# Antibody Fv swaps against a Flammeovirga FeS cluster biogenesis domain-containing protein

The target was an FeS cluster biogenesis domain-containing protein from Flammeovirga.

Target sequence: MLDLKENILDKLAGLYSGKLFKVVDDFKYEVDAQTSITVDEMNNLRLEIIMDGCESGETMPLATKEVGSDMFEVCYNDREESLEGKVDLLNRMLSFKVESPRSGETQFVGCI

Starting Fv, numbered sequentially along each chain: VH: QITLKESGPTLVKPTQTLTLTCTVSGFSVKYYDIHWIRQPPGKALEWLGVIPVFGPITYNAAFMSRLTITKDNSKNQVVLTMNNMDPVDTATYYCARQPVGQEDFDYWGQGTLVTVSS VL: DIQMTQSPSSLSASVGDRVTITCKASQDVDKYLAWYQQKPGKAPKLLIYDATKRATGVPDRFSGSGYGTDFTFTISSLQPEDIATYFCQQYVSSPITFGQGTKLEIK

The two are predicted to dock like this:
Amino acid sequence: MLDLKENILDKLAGLYSGKLFKVVDDFKYEVDAQTSITVDEMNNLRLEIIMDGCESGETMPLATKEVGSDMFEVCYNDREESLEGKVDLLNRMLSFKVESPRSGETQFVGCI
Amino acid sequence: QITLKESGPTLVKPTQTLTLTCTVSGFSVKYYDIHWIRQPPGKALEWLGVIPVFGPITYNAAFMSRLTITKDNSKNQVVLTMNNMDPVDTATYYCARQPVGQEDFDYWGQGTLVTVSS
Amino acid sequence: DIQMTQSPSSLSASVGDRVTITCKASQDVDKYLAWYQQKPGKAPKLLIYDATKRATGVPDRFSGSGYGTDFTFTISSLQPEDIATYFCQQYVSSPITFGQGTKLEIK
Repeated sequence: MLDLKENILDKLAGLYSGKLFKVVDDFKYEVDAQTSITVDEMNNLRLEIIMDGCESGETMPLATKEVGSDMFEVCYNDREESLEGKVDLLNRMLSFKVESPRSGETQFVGCI
Repeated sequence: QITLKESGPTLVKPTQTLTLTCTVSGFSVKYYDIHWIRQPPGKALEWLGVIPVFGPITYNAAFMSRLTITKDNSKNQVVLTMNNMDPVDTATYYCARQPVGQEDFDYWGQGTLVTVSS
Repeated sequence: DIQMTQSPSSLSASVGDRVTITCKASQDVDKYLAWYQQKPGKAPKLLIYDATKRATGVPDRFSGSGYGTDFTFTISSLQPEDIATYFCQQYVSSPITFGQGTKLEIK
């Protein structure tokens, strides 16, 4: 059971390359970005969005839930922001939405 | 080293068009919101507008009929154009950056004084 | 537009004094208020963000408090190098607006 969970965490972890984007008034505004999912020393998943020319932000701890064969939901929520997303292990894809009061909704789609 | 530097004419005649260029180093204008802010002598700072990473260019309604902000990612520059200058537009003009997801201006240019006079 | 009103407009104090400047917003700005220091001929420097948080490298004598519409900026023990104009700024809504400033002088 513990070994199986660690194997799943390793499969979820990685550097996903894709697009970070926002839709404003039906127009899509996007940049190239990466999202890093790592496993910390406490066996928790941590997420960081990486943009060229951007200083490192804080990582977000992720809660995960298996929702189908090779499909996981990921989420994070605190007082300042929330993240909801999915990892598709078969297609090696990550997608998520981040909502915050100041920035509104921003989305990521990427793959390994 | 992160820097922003405003360049352009320091003296403009009334009715002329002002063009100021913000040239940045140490980061790419593609990934940061770039704002233009001015300060008339002895008066409060006035926000002019922003060219954001995500979203349309937004101008202060008080100036929007006269303003155009553009950016050139390859030159790492943001350009402010302000039409129909008047002596009341005499001010120090700054560009400043705002990181995406942050709420304040972490780096400012040194500013350039633009005097509008006959 | 959200108007930012500072008090006092100018202030004269001695080295070592506690200095307090207030900023009132015409509408609720939550915690989204910053304080800047501007020395003559220079661009503003961020001191306090999110009403209470010191920016990196800012001395402990600078502090901020408040929420909503009423905000206070304090220098606990005034130093000679603190001669400047101090501004508040809201960043909750567009257009971004600034206080008129408080000019601080040393006696």

Every structure and outcome here was computed, so "stronger" and "weaker" describe predictions rather than measured affinities.

## The light chain's CDR3

After light V92Y, the binder was predicted to hold the target more loosely than the starting design did. Neither version settled into a reliable pose, so there were no contacts to explain why an aromatic ring did worse than the small, branched valine. The start remained the running best.

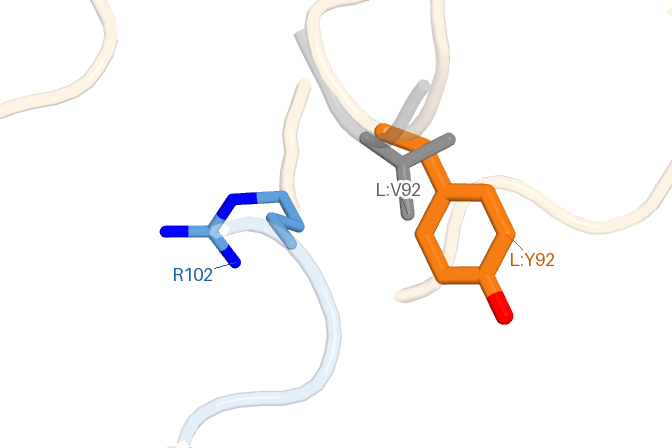
Light V92Y near target Arg102, with the old binder laid onto the new pose, the old side chain gray, the new one orange and the target blue. Each close-up shows one of several predicted models, with close polar atoms joined by dashes; a bond that most other predictions lack is treated as absent in the text.

Light Y91R, one position earlier, appeared to impair predicted binding. This swap replaced a ring with a long, positively charged side chain. The mutant could not be placed on the target with confidence either, which left the loss without a structural explanation.

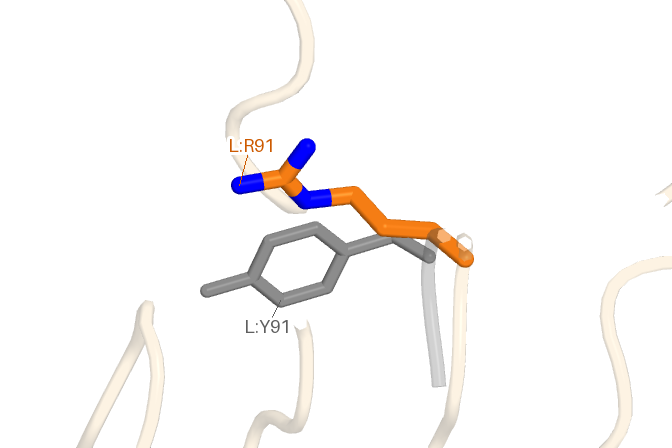
Light Y91R, with the old binder laid onto the new pose and no target residue close enough to draw.

The light Y91D mutant was expected to bind far more strongly than the running best, and took its place. Where there had been no dependable pose, light Asp91 now formed a salt bridge and a backbone hydrogen bond with target Arg102.

Charge complementarity was the likeliest reason, since it fitted all three residues tried here. Aspartate could pair with the target's positive guanidinium group, tyrosine offered no charge, and arginine would have repelled it.

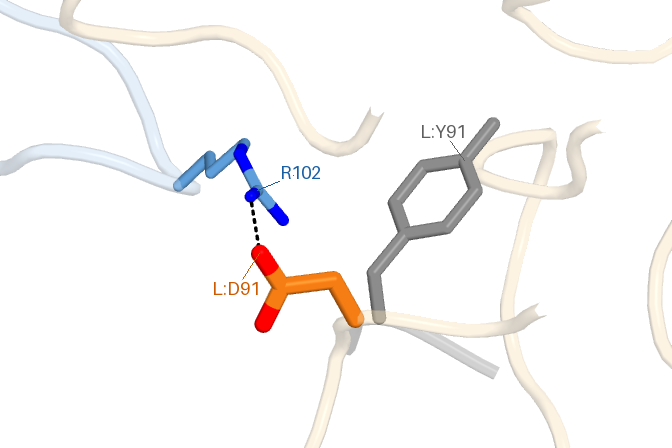
Light Y91D beside target Arg102.

## The heavy chain's CDR1 and CDR2

After heavy G55L, made with light Asp91 in place, the modelled binder held on far more loosely than the running best. Heavy Gly55 in CDR2 had only grazed target Val24 and Tyr29, and with leucine there the pose became uncertain.

A hydrophobic side chain might have seemed a natural match for those neighbours. However, glycine fits tight spaces and allows backbone angles that other residues find costly, and the loop may have depended on either property.

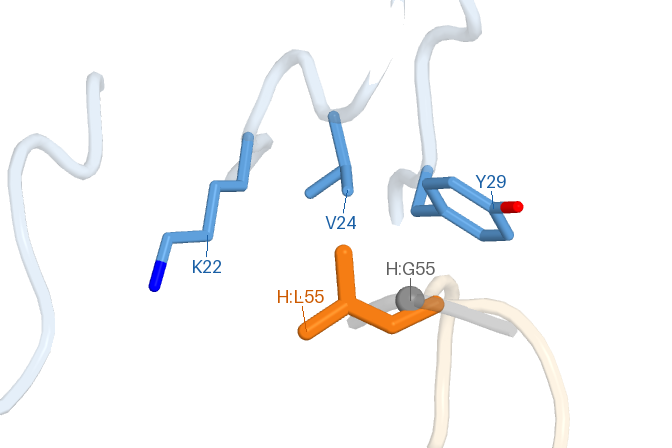
Heavy G55L laid onto the earlier pose, with target Lys22, Val24 and Tyr29.

Heavy Y31F, in CDR1, appeared to weaken binding in the prediction. Heavy Tyr31 had rested against target Val31, Met51 and Asp52 while hydrogen bonding to the backbone of target Asp32. Phenylalanine kept the packing but lost the hydrogen bond, and heavy Lys30 also came away from target Val31. Because the swap removed only a hydroxyl, that group probably helped to seat the loop.

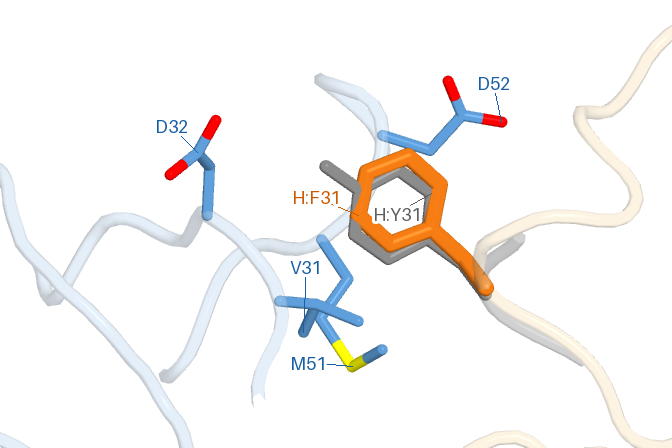
Heavy Y31F with target Val31, Asp32, Met51 and Asp52.

The double mutant of heavy Y31D and light Y32F was predicted to show far weaker binding than the running best. Beforehand, heavy Tyr31 had covered the patch around target Met51, and light Tyr32 in CDR1 had leaned on target Arg102. Afterwards, no trustworthy pose remained.

Aspartate removed the ring and would have put a negative charge near target Asp32 and Asp52, a plausible source of trouble. The light swap was never tried alone, though, so the blame could not be divided.

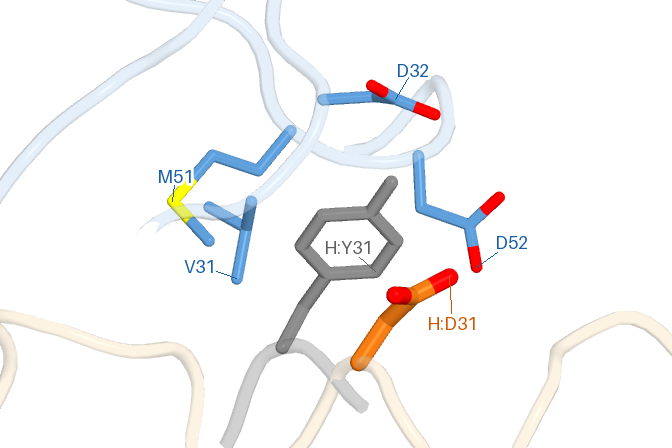
Heavy Y31D with target Val31, Asp32, Met51 and Asp52.

After heavy F54Y, the binder's computed grip was far looser than that of the running best. Heavy Phe54 in CDR2 had nestled among target Leu20, Phe21, Lys22, Tyr29 and Val31, a largely hydrophobic surface of strand residues. The tyrosine mutant had no well-defined position on the target. Its extra hydroxyl may have lacked room, or been buried without a hydrogen bond partner.

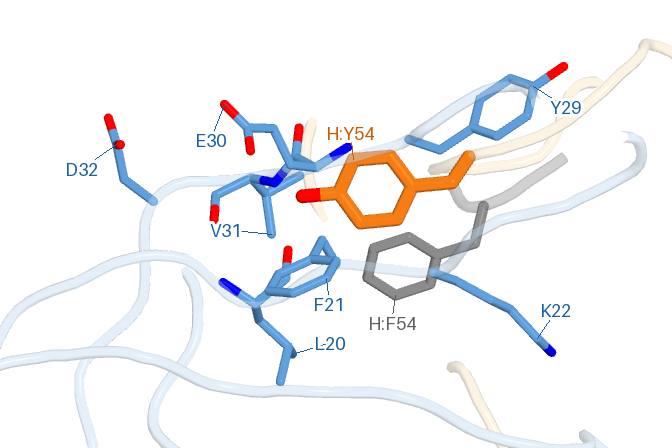
Heavy F54Y laid onto the earlier pose, with target residues including Leu20, Phe21, Lys22, Tyr29 and Val31.

Heavy F54W appeared to impair modelled binding severely. Phenylalanine's fit against the strands again gave way to an unreliable pose. Tryptophan is bulkier and carries a polar NH, so the two aromatic swaps together suggested that this patch had little tolerance for anything larger or more polar than phenylalanine.

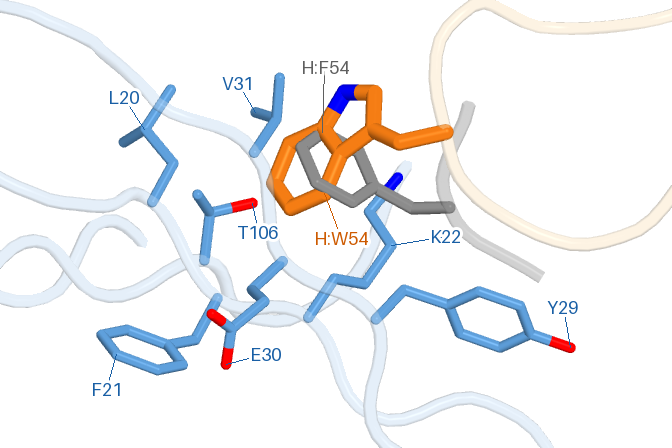
Heavy F54W with target residues including Leu20, Tyr29, Val31 and Thr106.

The heavy Y31W mutant was expected to bind far more weakly than the running best. It could not be placed with any certainty, whereas tyrosine had supplied both packing and a hydrogen bond to the target's Asp32 backbone. Aromatic character alone was apparently not enough. The wider indole probably fitted the site poorly, which would explain why it cost more than phenylalanine had.

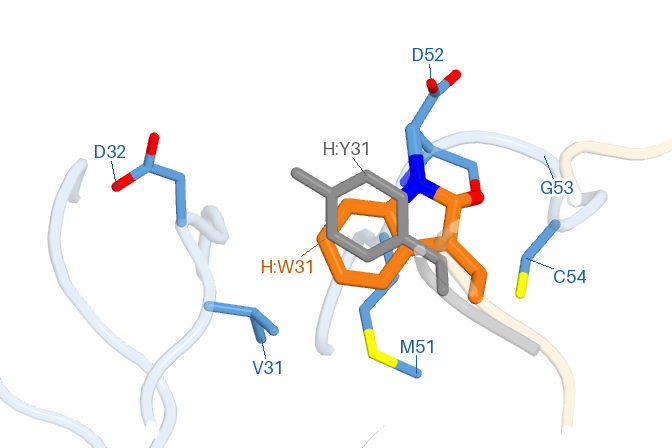
Heavy Y31W with target Val31, Asp32 and the stretch from Met51 to Cys54.

After heavy Y31R together with light K31S, the binder was predicted to hold on far more loosely than the running best. No convincing pose emerged. The heavy swap removed the tyrosine ring, while the light swap removed a CDR1 lysine that had lain against target Glu80 and formed a salt bridge with it.

Either loss could have mattered. Any attraction between the new arginine and the nearby target aspartates was evidently too little to rescue the pair, and the running best still carried only light Y91D.

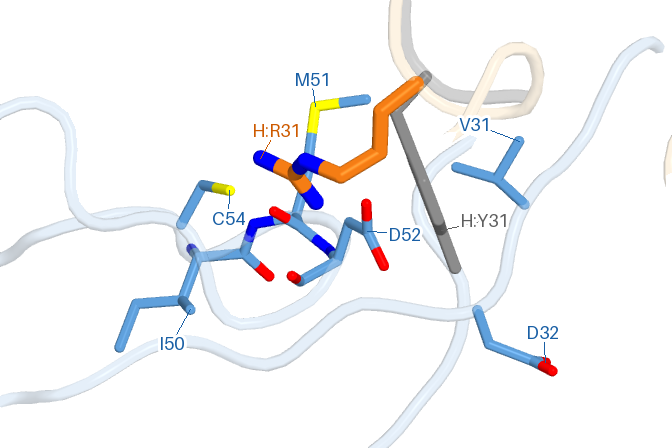
Heavy Y31R laid onto the earlier pose, with target residues including Val31, Asp32, Met51 and Asp52.

## Heavy CDR3 and its neighbouring loops

Heavy G101L appeared to improve predicted binding, and it was carried forward. Heavy Gly101 in CDR3 had merely brushed target Ser103, whereas leucine packed against target Thr106. The added side chain probably filled space that glycine had left empty.

Contacts also shifted elsewhere. Heavy Phe54 reached target Glu30, and new salt bridges joined heavy Asp104 to target Arg102 and light Lys31 to target Glu81. Meanwhile, heavy Lys30 left target Val31, and light Asp91 lost its backbone hydrogen bond to target Arg102. Some of the benefit may therefore have come from the whole Fv settling differently.

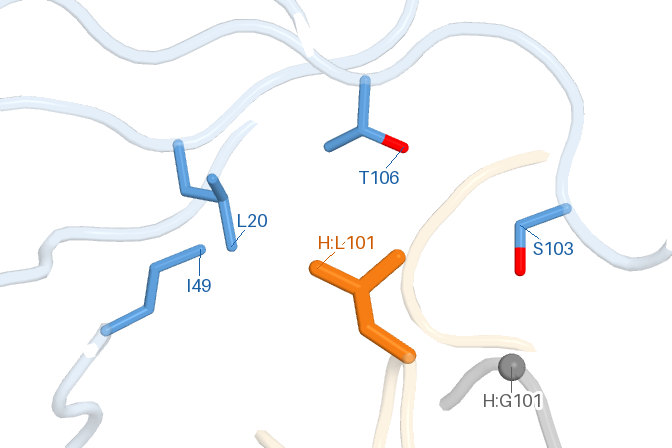
Heavy G101L with target Leu20, Ile49, Ser103 and Thr106.

The mutant combining heavy F54L and heavy E103S was expected to show far stronger binding, and became the running best. Heavy Leu54 kept phenylalanine's contacts with target Leu20, Tyr29, Glu30 and Val31 but gave up Lys22. On either side of it, heavy Val53 now met target Val31, and heavy Pro56 met target Val24 and Tyr29. A smaller hydrophobic residue may have let CDR2 lie closer to the strands.

In CDR3, heavy Glu103 had made no lasting contact, while serine sat against target Arg102. That arginine lost its salt bridges to heavy Asp104 and light Asp50, so closer fit seemed to outweigh those charge pairs. Since the swaps came together, neither could be credited alone.

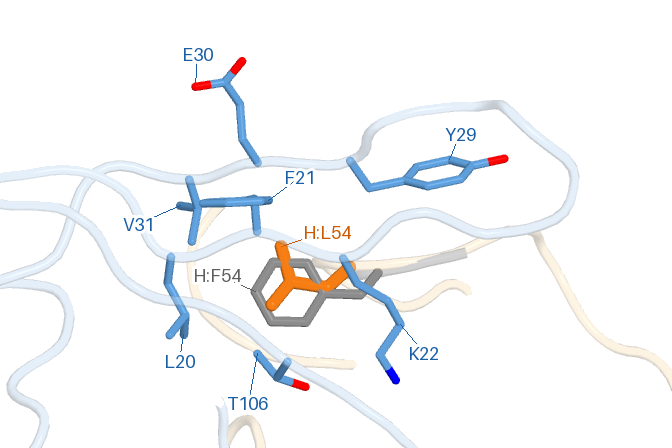
Heavy F54L with target residues including Leu20, Lys22, Tyr29, Glu30 and Val31.

After heavy F27W and heavy V53Y, the modelled hold on the target was far looser than the running best's. Heavy Phe27 in CDR1 had just skimmed target Asp52, and tryptophan found no stable contact. Heavy Tyr53 kept valine's contact with target Val31 and added Leu20 and Met51. Heavy Tyr31 also gained target Cys54, and heavy Leu54 gained target Phe21 and Lys22.

The losses lay farther away. Heavy Leu101 came off target Thr106, and the framework residue light Tyr49 lost both its packing and its hydrogen bond with target Glu58. Extra bulk on one side may have tilted the Fv away on the other, although the two swaps were not separated.

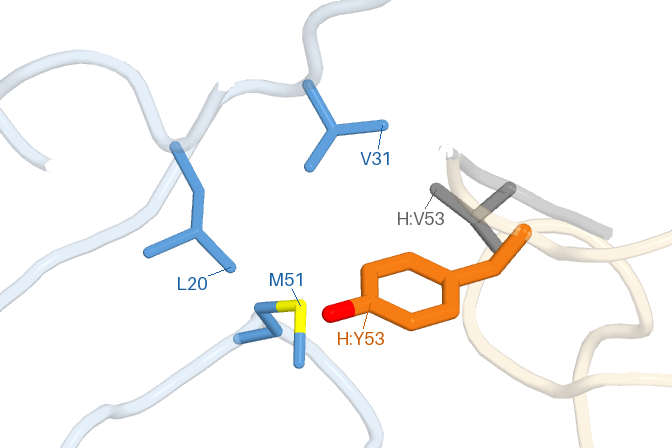
Heavy V53Y with target Leu20, Val31 and Met51.

## The CDR1 loops of both chains

Light D30G appeared to have essentially no effect on predicted binding, and the running best stayed as it was. Light Asp30 had packed against target Glu80, which glycine hardly reached. That contact may have been worth little, or its loss may have been offset by separating two negative charges.

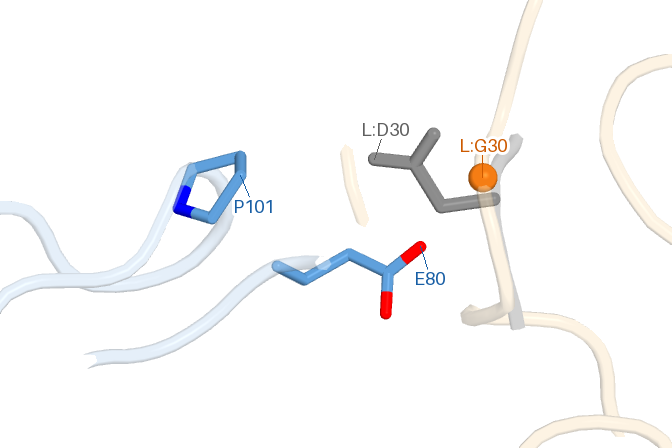
Light D30G with target Glu80 and Pro101.

The heavy F27N mutant was expected to bind on par with the running best, and was not kept. Phenylalanine and asparagine both made only glancing contact with target Asp52. Such different side chains giving the same result suggested that this position contributed little directly.

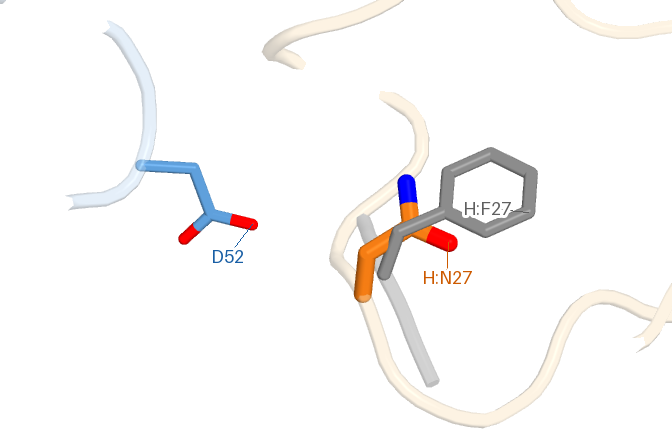
Heavy F27N beside target Asp52.

## The whole interface

The best design overall carried light Y91D with heavy G101L, F54L and E103S. It had a confidently modelled interface and was predicted to bind far more strongly than the start.

Its sequence: VH: QITLKESGPTLVKPTQTLTLTCTVSGFSVKYYDIHWIRQPPGKALEWLGVIPVLGPITYNAAFMSRLTITKDNSKNQVVLTMNNMDPVDTATYYCARQPVLQSDFDYWGQGTLVTVSS VL: DIQMTQSPSSLSASVGDRVTITCKASQDVDKYLAWYQQKPGKAPKLLIYDATKRATGVPDRFSGSGYGTDFTFTISSLQPEDIATYFCQQDVSSPITFGQGTKLEIK

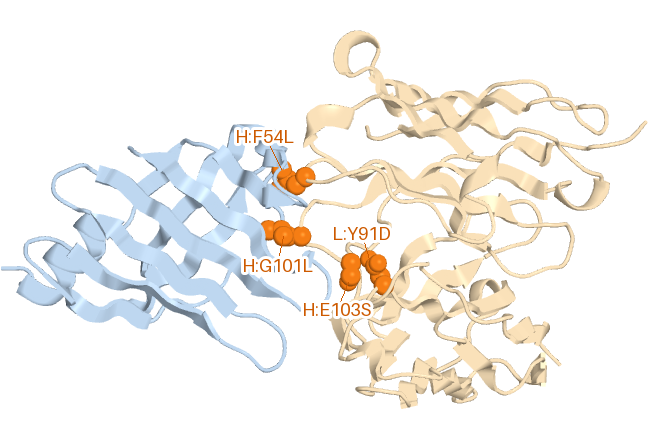
The whole final complex, with the target pale blue, the binder pale orange and the side chains that differ from the start as orange spheres.

Around target Arg102, the predictions favored a negative charge at light 91, where aspartate beat both tyrosine and arginine. Light Tyr32 and heavy Ser103 packed against the same target residue, heavy Leu101 and Gln102 made backbone hydrogen bonds to it, and light Val92 covered the adjacent target Pro101. At heavy 101, a leucine reaching target Thr106 was preferred to glycine.

On the strand surface around target Leu20, Val24, Tyr29 and Val31, they favored a compact, hydrophobic heavy CDR2 of Val53, Leu54, Gly55 and Pro56. Beside target Met51, tyrosine was the best residue tried at heavy 31, although its hydrogen bond to target Asp32 was not among the final contacts.

Along the target's acidic loops, the favored design offered lysines and tyrosines, none of which was tested alone. Light Lys31, Tyr32 and the framework Tyr67 engaged the target's Glu80 and Glu81 pair, while light Tyr49 and Lys53 met target Glu58.

The predictions argued against a positive charge at light 91, replacing heavy Tyr31, or adding bulk at heavy 54 or 55. They also disfavored enlarging heavy 27 and 53 together, where new local contacts came with losses elsewhere in the interface.